Editing a nanobody against an invasion associated locus B family protein

The target is an invasion associated locus B family protein from Pelagibacterium: MVVAATAVFASSPAAFAATNLGTFDFWTAWTDTDNSGKICYVSSTPQTSEPGNVNRGDIHFIVTRRPTNPNEVATIVGYPIHETQANASASVDGRSYPMVTQGEAGWLASIEDESGFVGAMRAGATMVVRATSQRGTNTVDTYSLRGVTAALNKIAQECS

The starting nanobody, numbered sequentially along its chain, is: QVQLQESGGGLVQAGGSLRLSCTTSGFRVLFSTVSWFRQAPGEEREFVGAIRGIDGKTDYADSVKGRFTISRDNAKNTFYLQMNSLKTEDTAVYYCAKGITKLGAYDPDDYDYWGQGTQVTVSS

Predicted starting complex, target first:
């Protein structure tokens, strides 16, 4: 039996996907929905990652605007972060903020610092994330902050 | 606890379509990459496709490219595998899995968390 099923089966699945709101130099703005409702976020990947000769997963820095928190700061470092070594940090133009970690992810250790950290991102040029793998490798991921203000403004308008 | 559970398998005629679901808990979908694998009897687990949560970027095995589509729904903590133009060679147990967050290297041994699997049978 020949089934002439030539229909284009990129028929839209019922699932929702993140919507790209635009790329602003090194930062991309998105909107999506999760169990807290509509969310928006900005994301970037590092310009350099040290050491460069290791097998790592994806590396991202993300600021999420949620109904309950406009400045959730997170990073994904692409490896399981050392469970007991509490030296993960994110710094902007030389000022360092400690991070708490679980698995591959890090967040600012103090929620009270999130608004000020995002303010520093808007004013700064360079952000550096440091963490240590389960195997003891120290990594340094360097991000450009060029475009982050435009991206943050976009998500503030979209997720007002 | 990271958990994954597949559903939606069944019997379908060649040329038909089926959508599998992977319901997840214990990790943030936005910050994860979830992969689909399949295993026919007597064979090793074979990569089918992956989706990165942060941006929805997908990657597919050559054998399914153009026929299968992966998507996600963050509100439901669910990933989907839409399978179109099914062939008898697609008959397998389908698994969703989570390992280190990346696109590119899809060695089953790098995945720490697996669902129990759902059978897909494609009849001629």

Every structure and outcome here, and so every statement about binding, is computed rather than measured.

Problem 1. The binder's Phe31, in CDR1, rests against the target's Ile62, Ala74, Ile76 and Trp107. How does F31Y compare with the starting design, the first parent?

Solution. It scores above the parent and replaces it. Tyr31 keeps most of the nonpolar contacts and adds hydrogen bonds to target Thr64 and Glu72. A hydroxyl-bearing ring probably suits this hydrophobic patch with its polar rim.

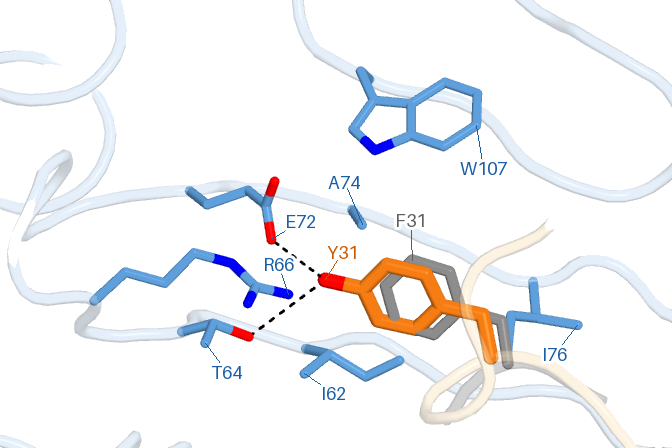
F31Y near target Ile62, Thr64 and Glu72, with the old side chain gray, the new one orange and target residues blue. Here and below, any dashes link polar atoms that lie close in one sampled model; the text goes by what most predictions agree on, which may be fewer bonds.

Problem 2. In CDR2, Gly53 grazes target Tyr41, while Ile54 meets Tyr41, Ser43 and Ile62. What does G53R+I54L do?

Solution. The pair scores far below the parent. Arg53 reaches target Asp58 and Ile76 and forms a salt bridge with Glu104, while Leu54 trades Ser43 for His60. The binder's Thr101 loses its backbone hydrogen bonds to Asp58 and Glu104, suggesting that CDR3 is displaced, though neither edit can be blamed alone.

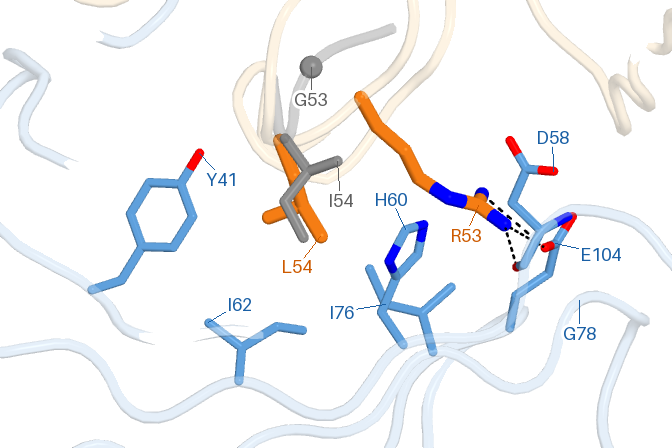
G53R+I54L with target Tyr41, Asp58, His60 and Glu104.

Problem 3. Ile51 in CDR2 only brushes target Phe16. How does I51P fare?

Solution. It scores far below the parent, with no reliable placement on the target. Proline restricts the backbone and lacks an amide hydrogen, so it may distort the base of CDR2.

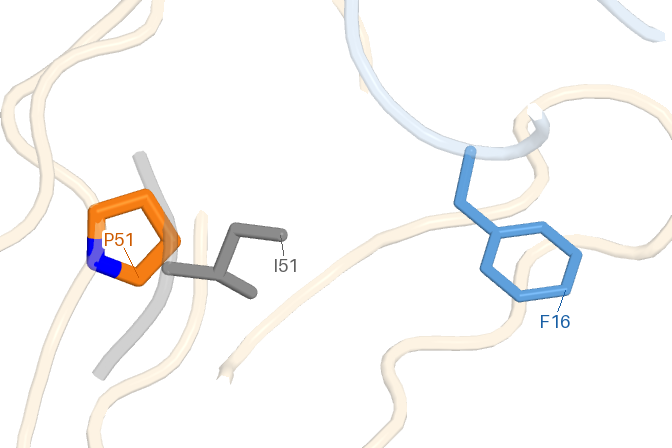
I51P beside target Phe16.

Problem 4. The binder's Tyr31 lies against target Ile62, Ala74 and Ile76 and hydrogen-bonds to Thr64 and Glu72. What follows from Y31S?

Solution. This trial scores far below the parent, and the complex cannot be modelled with confidence. Serine keeps a hydroxyl but is probably too short to cover the patch.

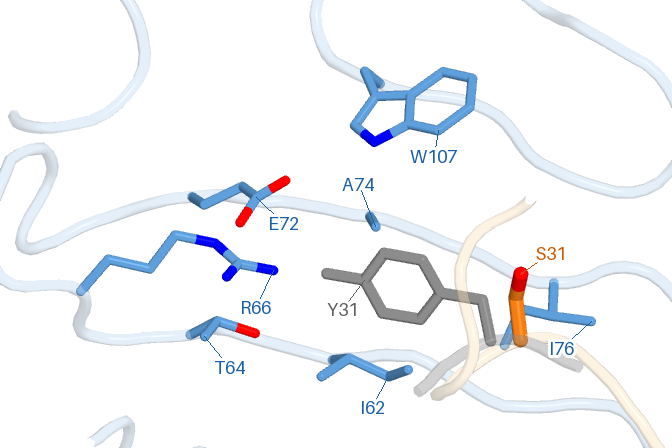
Y31S with target Ile62, Thr64, Glu72 and Ile76.

Problem 5. Arg28 in CDR1 forms a salt bridge with target Glu72 but sits near the like-charged Arg66. What does reversing its charge with R28D do?

Solution. The design scores about level with the parent, which stays. Asp28 pairs with Arg66 but lies close to Glu72, so attraction and repulsion seem merely to swap partners.

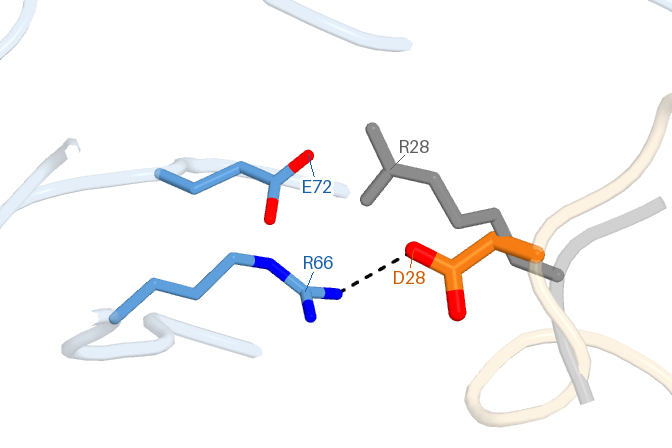
R28D with target Arg66 and Glu72.

Problem 6. The binder's Tyr31 covers the patch around target Ile62, and Ile100 in CDR3 contacts target Pro80. Where does Y31I+I100V land?

Solution. It scores far below the parent and yields no dependable pose. Loss of the ring is a plausible cause, as with Y31S, but this trial does not separate the edits.

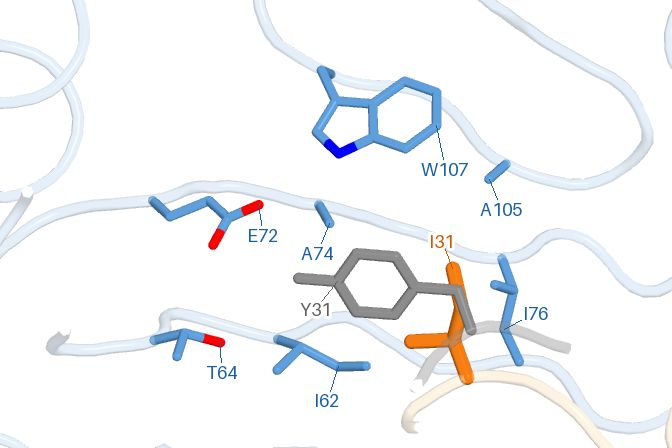
Y31I with target Ile62, Ala74, Ile76 and Trp107.

Problem 7. Leu30 in CDR1 leans on target Tyr41. Does moving its branch point with L30I matter?

Solution. Yes, the design scores above the parent, and the edit is carried forward. Ile30 reaches target Ile39 as well as Tyr41, and the binder's Arg28 settles against target Glu72. Branching nearer the backbone may fit these strands better at the same size.

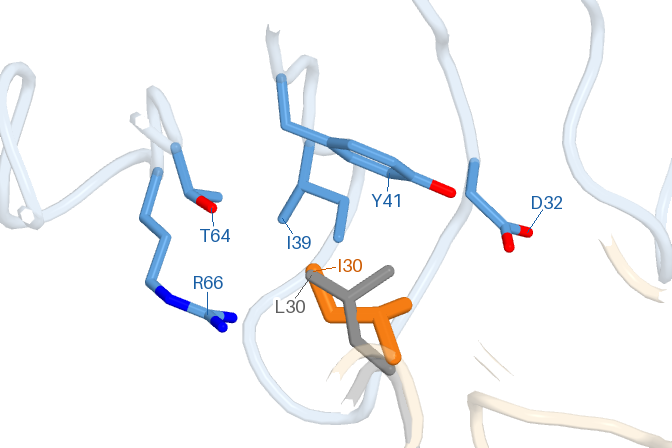
L30I beside target Ile39 and Tyr41.

Problem 8. Thr101 in CDR3 touches target Asp58 and Ile76, makes backbone hydrogen bonds to Asp58 and Glu104, and also bonds to Glu104 through its side chain. What is the effect of T101N?

Solution. The variant scores far below the parent. Asn101 keeps the backbone bonds and the Ile76 contact, but loses the side-chain bond and the packing against Asp58. The binder's Tyr31 also loses its bond to target Thr64. These losses may matter in this parent.

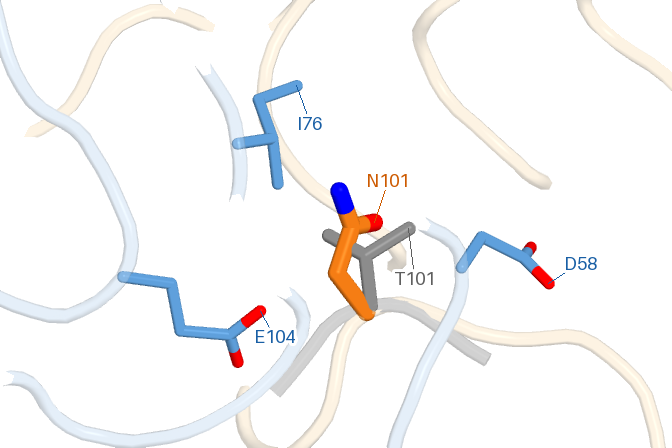
T101N with target Asp58, Ile76 and Glu104.

Problem 9. The binder's Ile100 sits against Tyr79 and Pro80 in a target loop. How does I100L compare?

Solution. Leucine scores below the parent. It touches the same residues, so the contacts explain little, although neighbouring Thr101 no longer presses on target Asp58.

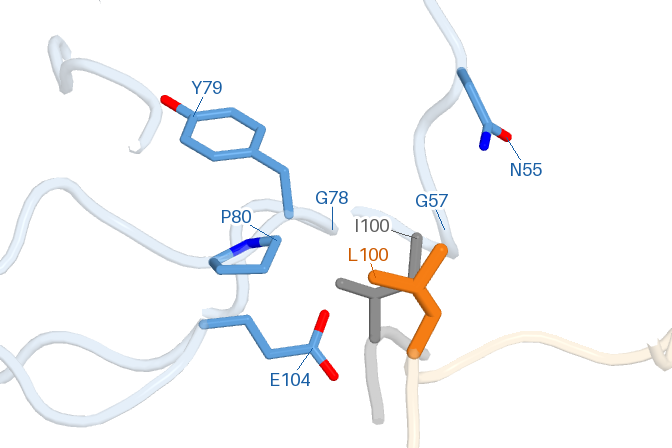
I100L beside target Tyr79 and Pro80.

Problem 10. In CDR3, Ile100 contacts target Tyr79 and Pro80, whereas Tyr106 has no lasting contact with the target. What comes of I100L+Y106R?

Solution. Together they score far below the parent. Leu100 now only skims the target loop, Arg106 finds no steady partner, and the binder's Ile30 loses target Ile39. The drop exceeds that of I100L alone, so Tyr106 may help support the shape of CDR3.

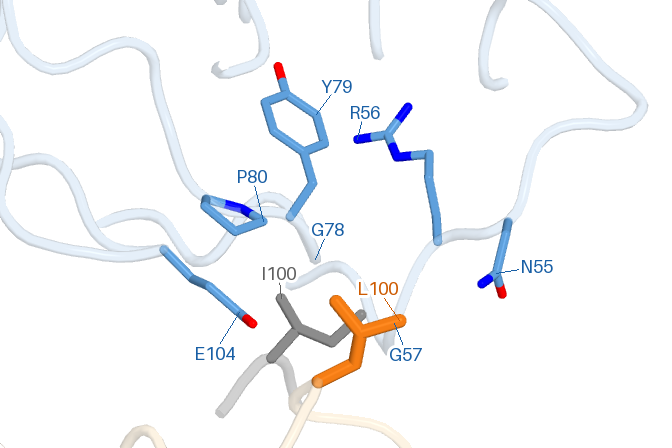
I100L with target Gly78, Tyr79, Pro80 and Glu104.

Problem 11. In the current parent, Tyr31 contacts target Ile62, Glu72, Ala74 and Trp107 and hydrogen-bonds to Thr64 and Glu72. How does Y31E do?

Solution. It scores far below the parent. Glu31 contacts only target Ile76. A carboxylate probably fits poorly on a nonpolar patch beside Glu72, and like serine and isoleucine it offers no ring.

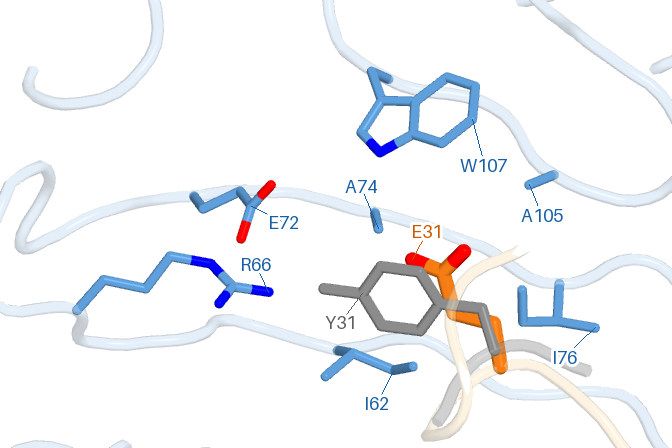
Y31E with target Ile62, Glu72, Ile76 and Trp107.

Problem 12. The binder's Ile100 meets target Tyr79 and Pro80, and its Thr101 engages Asp58, Ile76 and Glu104. What happens with I100L+T101N?

Solution. The combination scores far below the parent. Leu100 keeps its loop contacts, but Asn101 again lacks the side-chain bond to Glu104, and the binder's Tyr31 loses its bond to target Thr64. Neither edit appears to compensate for the other.

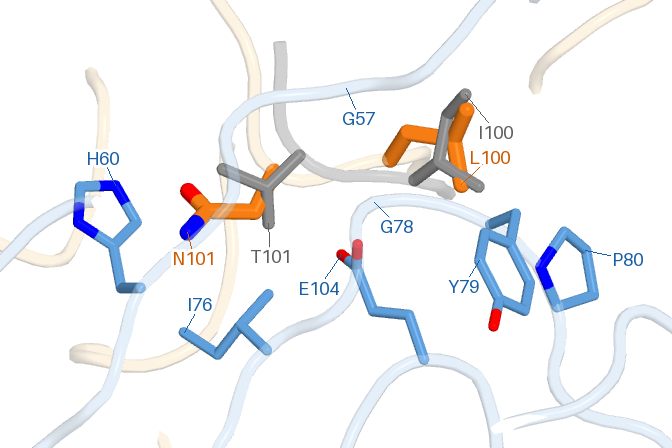
I100L+T101N with target Ile76, Tyr79, Pro80 and Glu104.

Problem 13. The binder's Tyr31 occupies the patch around target Ile62, and its Thr101 bonds to Asp58 and Glu104. How does Y31I+T101K turn out?

Solution. This design scores far below the parent. No trustworthy pose emerges, so contacts cannot explain the result, and either edit could be responsible.

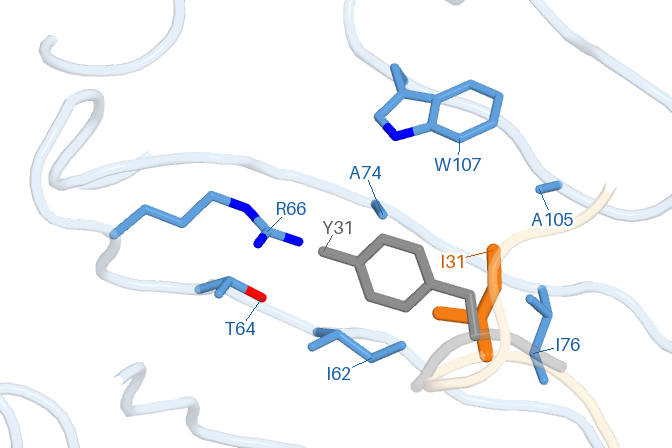
Y31I with target Ile62, Thr64, Ala74 and Trp107.

Problem 14. The binder's Arg28 lies against target Arg66 and Glu72, and its Thr101 against Asp58, Ile76 and Glu104. What does R28I+T101N give?

Solution. The pair scores above the parent, and both edits are carried forward. Ile28 only grazes target Trp107, Asn101 keeps the backbone bonds, and the binder's framework Ala75 gains a backbone hydrogen bond and packing with target Thr33. The binder's Ile30 loses target Ile39, and its Tyr31 loses the bonds to Thr64 and Glu72, so these contacts seem dispensable here.

Since T101N alone scores far below the same parent, R28I makes the difference when Asn101 is present. Removing the charge beside Arg66 may let the binder reseat. R28I is not tried with Thr101.

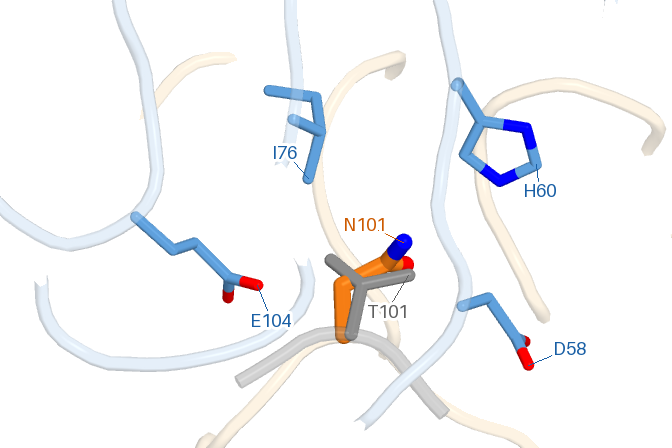
T101N with target Asp58, His60, Ile76 and Glu104.

Problem 15. In CDR3, Asn101 touches target Ile76 and bonds through its backbone to Asp58 and Glu104, while Lys102 rests on Gly57. How does N101K+K102V fare?

Solution. It scores far below the parent. Lys101 holds no stable contact, Val102 hardly reaches the target, and the binder's Leu103 loses its backbone bond to Asp58. This stretch of CDR3 apparently lifts away, through either edit or both.

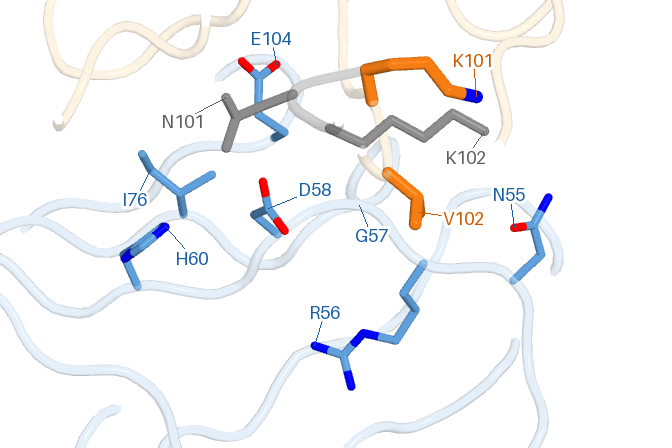
N101K+K102V with target Gly57, Asp58, Ile76 and Glu104.

Problem 16. Ile54 in CDR2 contacts target Ser43, His60 and Ile62, and its backbone hydrogen-bonds to Tyr41. What does I54Y change?

Solution. The design scores on a par with the parent, and Ile54 stays. Tyr54 gives up target Ile62 for target Trp30 and keeps the other contacts, apparently an even exchange.

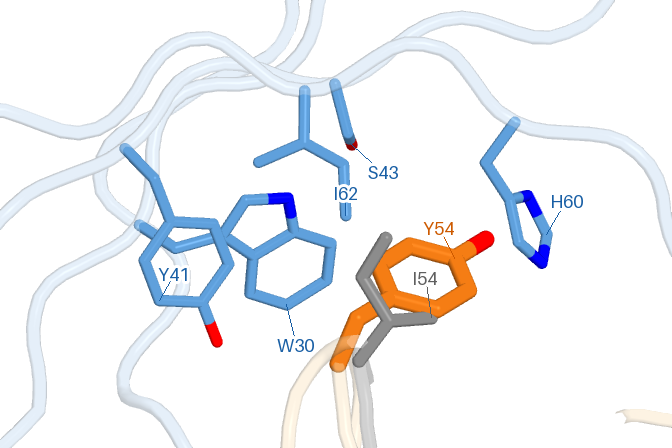
I54Y with target Trp30, Tyr41, Ser43, His60 and Ile62.

Problem 17. The binder's Ile30 rests against target Tyr41. How does the larger side chain of I30W compare?

Solution. Tryptophan scores far below the parent. It spreads over target Ile39, Tyr41, Ile62 and Thr64, but the binder's Ala75 loses target Thr33 and its Ile54 loses Ser43. The bulk probably shifts the binder at a cost that the added contacts do not repay.

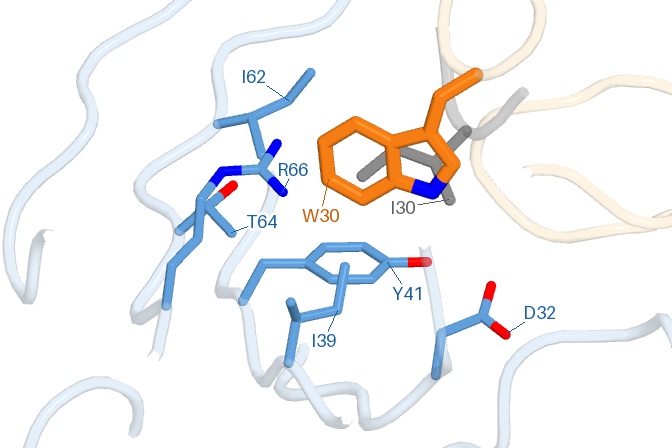
I30W with target Ile39, Tyr41, Ile62 and Thr64.

The best design overall comes from trial 14 and carries R28I+L30I+F31Y+T101N. It scores far above the start, and its interface is predicted with confidence.

Its sequence is: QVQLQESGGGLVQAGGSLRLSCTTSGFIVIYSTVSWFRQAPGEEREFVGAIRGIDGKTDYADSVKGRFTISRDNAKNTFYLQMNSLKTEDTAVYYCAKGINKLGAYDPDDYDYWGQGTQVTVSS

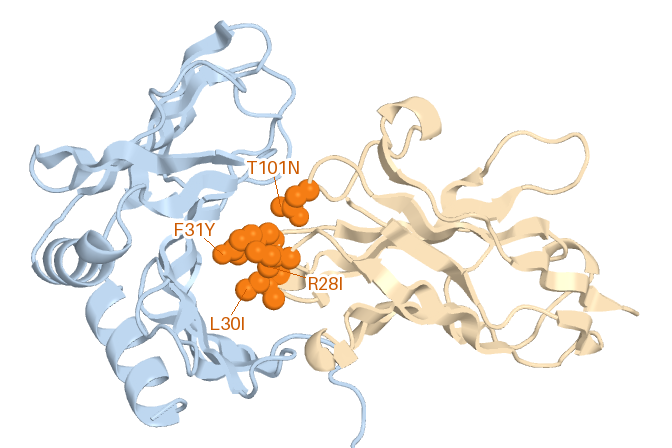
The final complex, with the target pale blue, the binder pale orange and the side chains that differ from the start as orange spheres.

For this target, the predictions favor tyrosine at binder position 31, over target Ile62, Ala74, Ile76 and Trp107, and a compact isoleucine at 30, against Tyr41. Position 54 accepts isoleucine or tyrosine beside target Ser43 and His60. In CDR3, they favor isoleucine at 100, on target Tyr79 and Pro80, and a backbone at 101 that bonds to Asp58 and Glu104. Threonine serves at 101, while asparagine is favored only alongside Ile28. The final model also keeps salt bridges from binder Arg52 to target Asp58 and from framework Arg72 to target Asp32, though no trial tests them.

The predictions disfavor removing the ring at 31, tryptophan at 30, proline at 51 and leucine at 100. They also count against the paired edits that bring arginine to 53 or 106, or lysine to 101.